Mutating a minibinder against a Propionivibrio response regulator receiver domain-containing protein

Target sequence: MKLLLVEDSRLLRERLRGMIRAIPGCEIVAEADTELDARLRVDQQRPDVVVLDLRLRGGSGLSVLDYVKARLPDVIIIVLTNYGDAEYRARCLDLGADYFFDKSRDIDTFLGVLGELQLRLFAPAEEAAGATRTTIGAAEEREAT

Starting binder: MSERERRLLRDFVESLRETEERFLRYYEEAVRRGDRAGAEFIYANGVDEARRMIEEYEEALRR

The predicted pose of the binder on its target:
Amino acid sequence: MKLLLVEDSRLLRERLRGMIRAIPGCEIVAEADTELDARLRVDQQRPDVVVLDLRLRGGSGLSVLDYVKARLPDVIIIVLTNYGDAEYRARCLDLGADYFFDKSRDIDTFLGVLGELQLRLFAPAEEAAGATRTTIGAAEEREAT
Amino acid sequence: MSERERRLLRDFVESLRETEERFLRYYEEAVRRGDRAGAEFIYANGVDEARRMIEEYEEALRR
Repeated sequence: MKLLLVEDSRLLRERLRGMIRAIPGCEIVAEADTELDARLRVDQQRPDVVVLDLRLRGGSGLSVLDYVKARLPDVIIIVLTNYGDAEYRARCLDLGADYFFDKSRDIDTFLGVLGELQLRLFAPAEEAAGATRTTIGAAEEREAT
Repeated sequence: MSERERRLLRDFVESLRETEERFLRYYEEAVRRGDRAGAEFIYANGVDEARRMIEEYEEALRR
């Protein structure tokens, strides 16, 4: 699962990087601290998931959200921000954000969602085949005929 | 500034104009449905931010 991390705080990027790297199958393919760089990395890396702060010193997280959904509508957008009031949350969800988390309260939930997304949507075919498909039933189809 | 860097900044400004246009449409929709708080939020955080960034990078391109 390819992840783009959009966050302008170096210290927080370092901490998030450590936590995300502990999740098997998650790969941070790029990091961005400005809107320009975020837009460039989306185009270059075509991530599966974008972790996005709304407040950026070099641009707007809402602008990045809109750009990503216009270009790559299937990308999963996770907003992770200090600005979790009802209006920000409502507007981000209307613009196509898939999840909205508060940095101060919701880090464990955010990491849990990353793990669930990786397993359910991006797991290697071996795990997906064992967990969700009836491939075992197909292998026994000989009996049905 | 290199010619490649100038091209990247021109592309970014063009993309920001598309973003501005979408946020103007979101603003107009919010006004039509009577969502005054949402309309003001969209304008301040979408439209105005895109315009500020466009102006900043257009000035950089003029140097």

All structures and binding outcomes here were computed, with no affinity measurements behind them.

The first mutant was F12Y/S15E, in the binder's first helix. F12 lay against target E35, L36 and R39, and S15 hydrogen-bonded to that arginine. Predicted affinity decreased sharply. The binder could not be placed reliably, leaving no contacts to show which mutation was responsible.

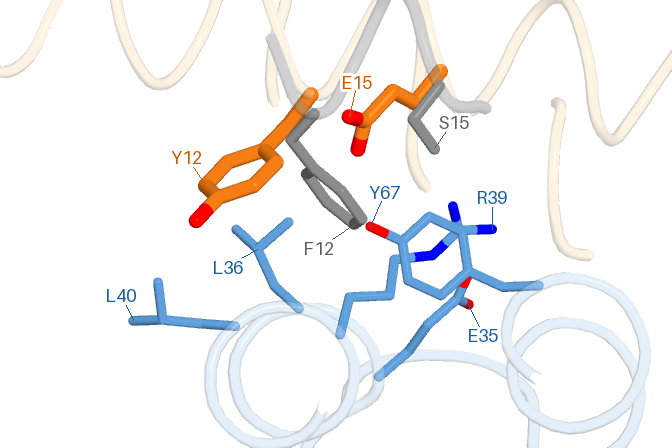
F12Y/S15E, with old side chains gray, new ones orange and target E35, L36, R39, L40 and Y67 blue. Only one of the repeated predictions is pictured each time, with dashes for its possible hydrogen bonds; the discussion ignores those that don't recur across predictions.

F12Y was next paired with Y57N, which replaced a second-helix tyrosine that grazed target L36. Predicted affinity increased, making this the running best. Y12 kept the phenylalanine's partners, while N57 had no lasting contact, so the gain had no obvious source. Tolerance of Y12 cast suspicion on S15E in the earlier failure.

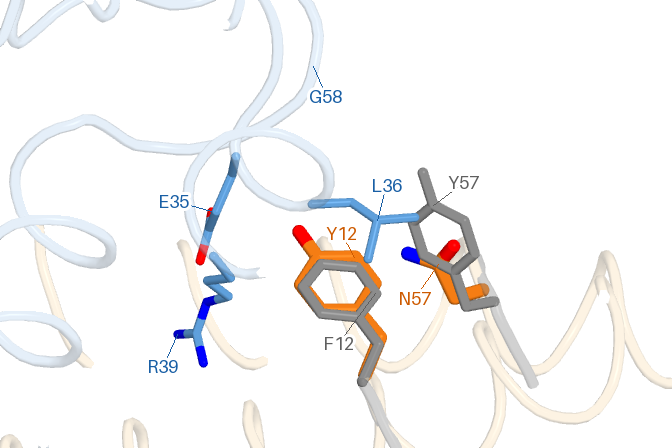
F12Y/Y57N with target E35, L36, R39 and G58.

Y12E swapped the ring resting on target E35, L36 and R39 for an acid. The result was a large decrease in predicted affinity. No dependable binding mode emerged. Glutamate probably covered the leucine poorly and brought negative charge too near target E35.

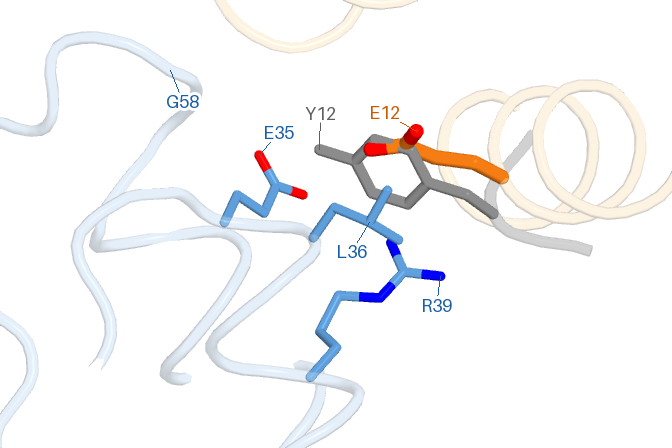
Y12E near target E35, L36, R39 and G58.

In S15G/F23L/Y26L/E49L, S15 had bonded to target R39, F23 had covered target L62, D66 and L95, Y26 had bonded to target D66 and touched L95, and E49 had brushed target S60. Predicted affinity fell steeply. L26 still reached target L95 and L49 met target S60, but L23 lost steady contact. The hydrogen bonds from binder positions 15, 26 and 45 to target R39, D66 and Y88 disappeared, despite new ones elsewhere. Losing the F23 ring was a plausible cause among several.

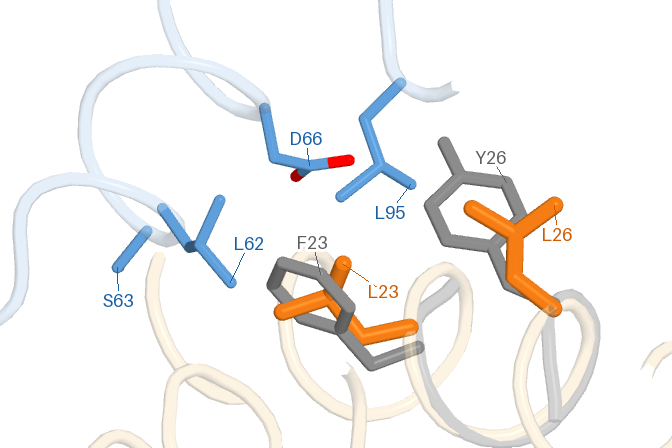
F23L/Y26L with target L62, S63, D66 and L95.

D35M altered the binder's loop, where the aspartate formed a salt bridge with target R91. Predicted affinity decreased. Methionine leaned on the arginine but could not pair with its charge, which likely explained the cost. Other contacts shifted too, with binder F23 leaving target L95 and binder N45 bonding to target S60 instead of Y88.

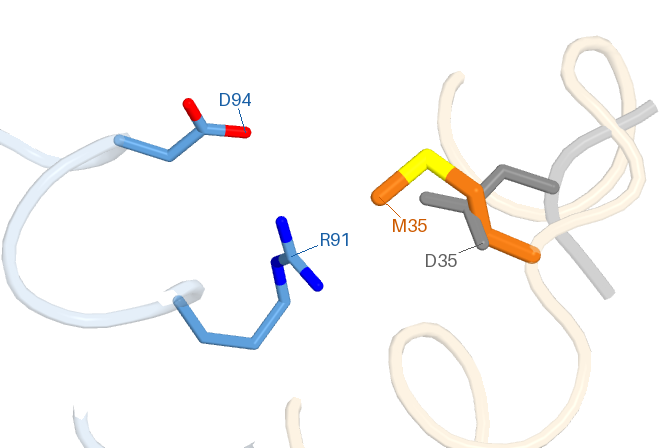
D35M beside target R91 and D94.

L16F/F23P/Y26T/A37P changed the F23 and Y26 rings over target D66 and L95, along with L16, lightly touching target E35, R39 and S63, and A37, just reaching target E87. A large drop in predicted affinity followed. The complex was too uncertain to interpret, though prolines could have distorted both helices.

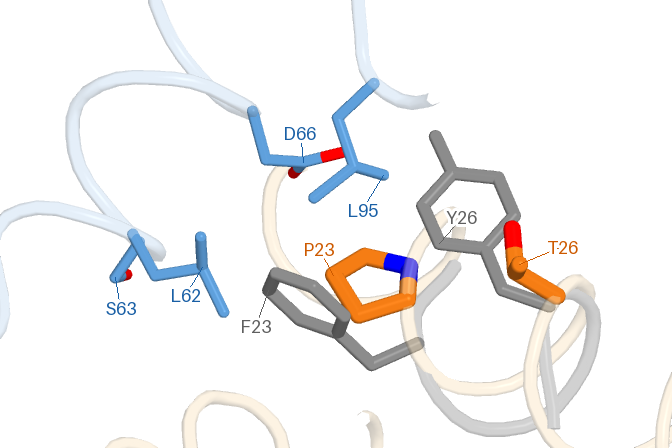
F23P/Y26T laid onto the earlier design's pose, with target L62, S63, D66 and L95.

F23S changed only the ring spanning target L62, D66 and L95. Predicted affinity decreased greatly. There was no credible docked arrangement, suggesting that the two target leucines needed a large nonpolar partner that serine could not provide.

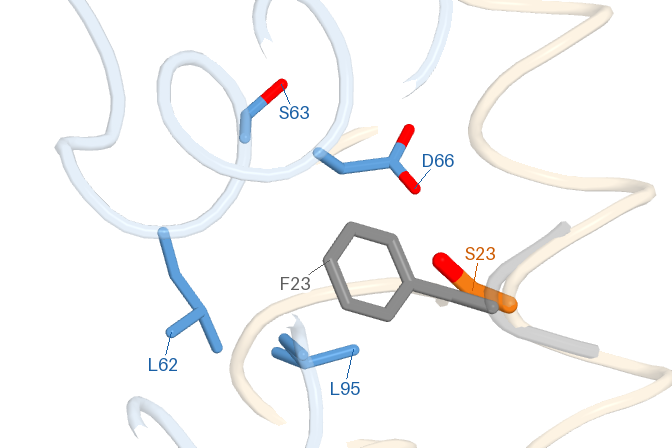
F23S laid onto the earlier design's pose, near target L62, S63, D66 and L95.

M53T shortened a second-helix residue that sat against target G59. Predicted affinity rose, and the mutation joined the running best. T53 only skimmed target E35 and G59, while binder T19 settled against target D66. The smaller side chain may have let the binder seat better.

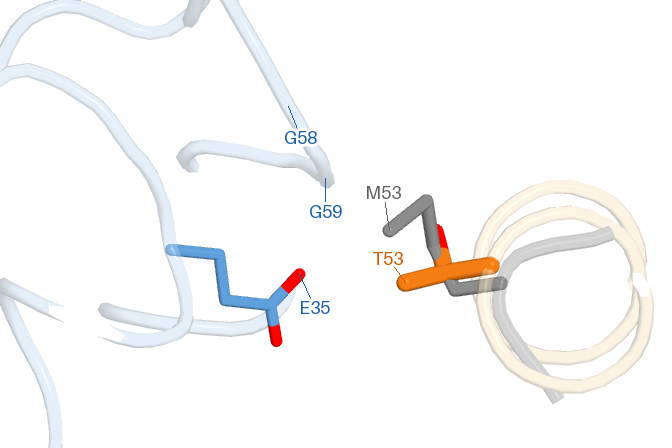
M53T with target E35, G58 and G59.

The next mutant was L16M/E18R/N45I/E49N. L16 grazed target E35, R39 and S63, E18 had no steady partner, N45 hydrogen-bonded to target Y88, and E49 brushed target S60. This combination decreased predicted affinity severely. M16 and N49 both engaged target E35, I45 met target S60 and L62, and R18 remained unengaged. The lost bond to target Y88 may have mattered, but the added contacts left the size of the drop unexplained.

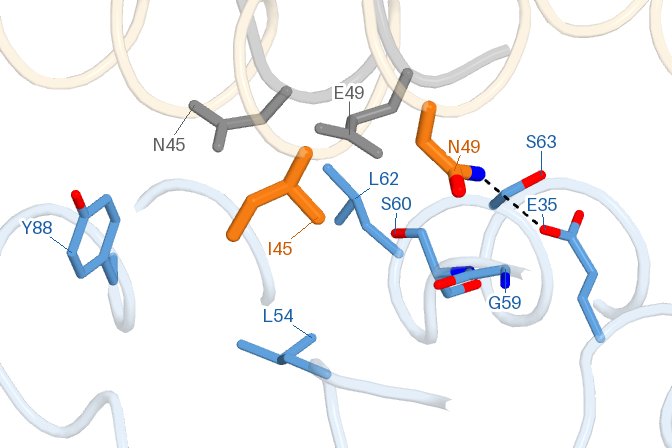
N45I/E49N among target E35, L54, G59, S60, L62, S63 and Y88.

I42W/N45E enlarged a second-helix residue with no regular target contact and replaced the asparagine bonded to target Y88. Predicted affinity went down. W42 reached target L62, R91 and L95, and E45 kept the hydrogen bond, so the contacts offered no explanation. A charge at the interface might have been costly, but neither mutation was tested alone.

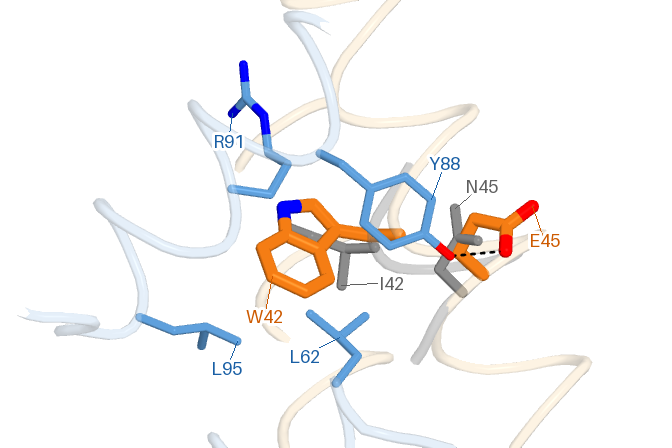
I42W/N45E with target L62, Y88, R91 and L95.

In F41L/E49T, the original phenylalanine nestled against target L62, Y88 and R91, and the glutamate scarcely met target S60. The pair decreased predicted affinity. T49 lay against target G59 and S60, while L41 touched target E87, Y88 and R91 but missed L62. Leucine possibly filled this site less well than the ring.

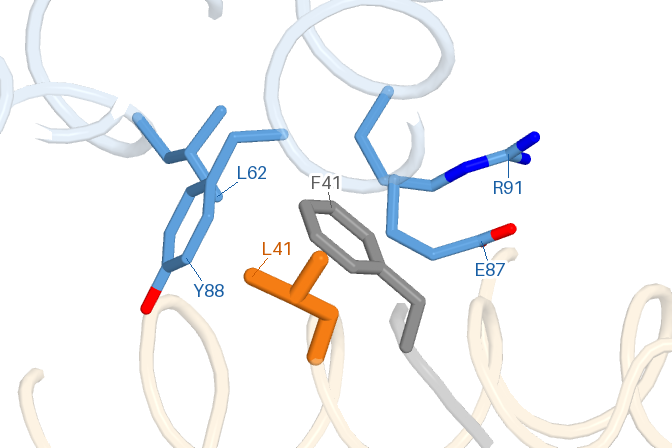
F41L beside target L62, E87, Y88 and R91.

Y12M/G38A replaced the tyrosine on target E35, L36 and R39 and a glycine in faint contact with target R91. Predicted affinity dropped heavily. M12 touched target L36 and L40 instead, A38 pressed on target R91, and binder D35 lost its salt bridge. Either the missing ring or an added methyl crowding the arginine could have been responsible.

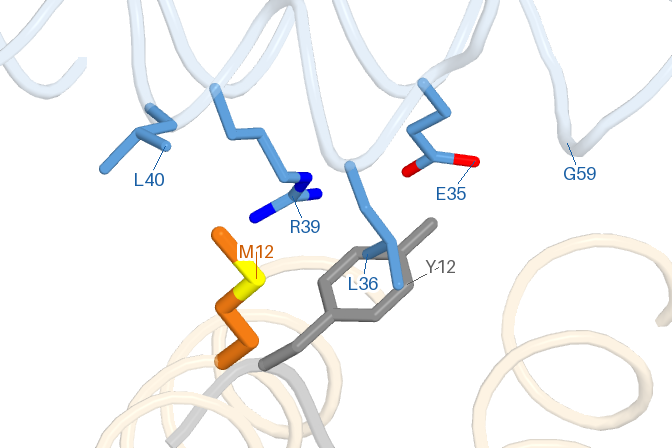
Y12M with target E35, L36, R39, L40 and G59.

L16Y/T19D/Y26K/N45Y changed the lightly engaged L16 and three hydrogen-bonding residues: T19, bonded to target R39 and D66, Y26 to target D66, and N45 to target Y88. The decrease in predicted affinity was large. No trustworthy complex was obtained. Repulsion between binder D19 and target D66 was one possibility, and crowding by the new tyrosines another.

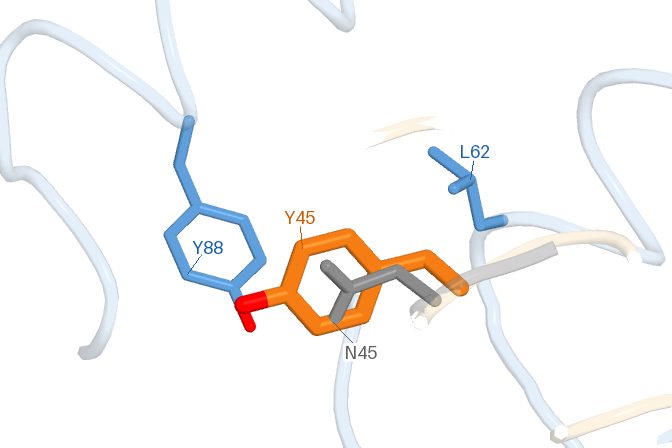
N45Y laid onto the earlier design's pose, with target L62 and Y88.

S15R/R22S exchanged the serine bonded to target R39 and the arginine salt-bridged to target D66. Predicted affinity ended far below that of the running best. Both new residues merely grazed those partners. The mutant had given up an ion pair and put like charges close together, and both probably hurt.

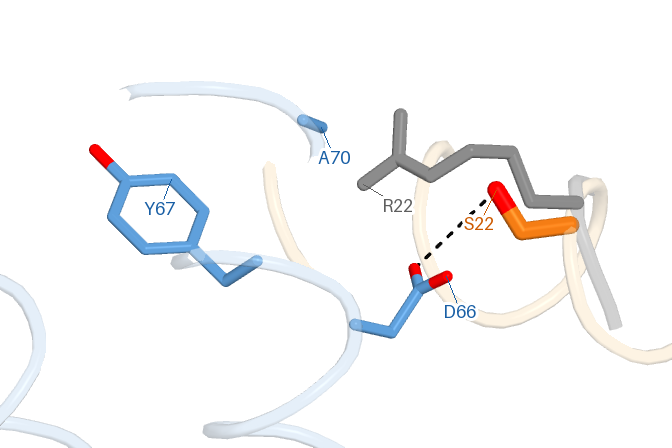
R22S near target D66, Y67 and A70.

L8E/S15G/Y26R/I42W involved L8, just touching target L40, S15, bonded to target R39, Y26, contacting target D66 and L95, and the unengaged I42. Predicted affinity increased, and all four entered the running best. E8 rested on target L40, R26 stayed on target L95, and W42 covered target R91 and L95. The hydrogen bonds from binder positions 15 and 26 were gone, so neither was indispensable. The tryptophan's broad surface may have compensated, although it had also appeared in a losing mutant and could not be credited alone.

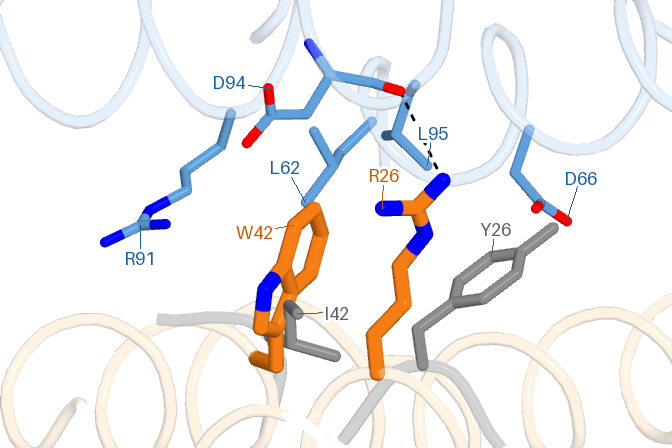
Y26R/I42W with target L62, D66, R91, D94 and L95.

D35T/F41I replaced the loop aspartate paired with target R91 and the ring contacting target L62, E87, Y88 and R91. Predicted affinity decreased by a wide margin. T35 had no stable partner, and I41, like L41 before it, failed to reach target L62. The lost salt bridge and poorer filling likely both contributed.

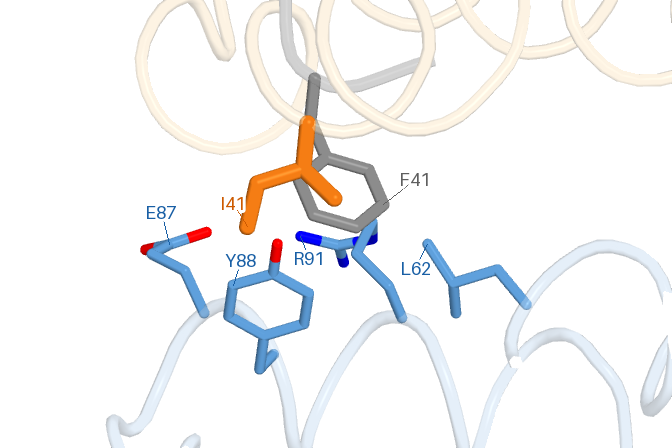
F41I with target L62, E87, Y88 and R91.

R22Q/F41W neutralized the arginine paired with target D66 and enlarged the ring against target L62, E87, Y88 and R91. Again predicted affinity fell sharply. W41 kept those neighbors, but Q22 hardly reached target D66, binder T19 lost its bond to that aspartate, and the salt bridge from binder D35 to target R91 broke. Losing both ion pairs was a likely cause.

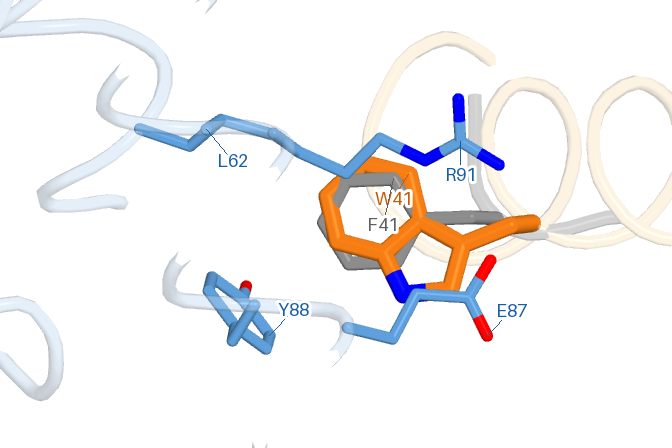
F41W against target L62, E87, Y88 and R91.

The best design overall was L8E/F12Y/S15G/Y26R/I42W/M53T/Y57N. Its predicted affinity was far above the starting binder's, and its interface was modelled with confidence.

Final binder: MSERERRELRDYVEGLRETEERFLRRYEEAVRRGDRAGAEFWYANGVDEARRTIEENEEALRR

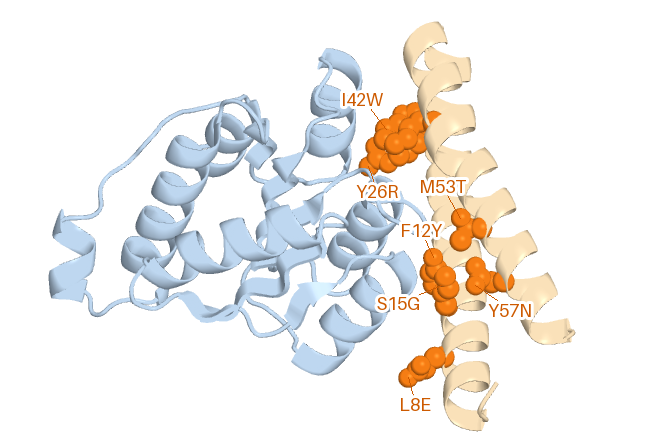
The final complex, with the target pale blue, the binder pale orange and side chains differing from the start as orange spheres.

The predictions favored aromatic side chains at three binder positions: 12, over target E35, L36 and R39, where the final tyrosine also hydrogen-bonded to E35; 23, over target L62 and L95; and 41, against target L62, Y88 and R91, where phenylalanine was never bettered. Around these, they favored salt bridges from binder R22 to target D66 and from binder D35 to target R91, with neutral hydrogen bonders at binder 19, for target R39 and D66, and at 45, for target Y88. Threonine was preferred to methionine at binder 53, and W42 and R26 were accommodated over target L95.

Mutants that shrank the rings at binder 12, 23 or 41, broke either salt bridge, introduced helix prolines or charged position 15 all had lower predicted affinity. The evidence was firmest for Y12E, F23S and D35M, which were each tested alone.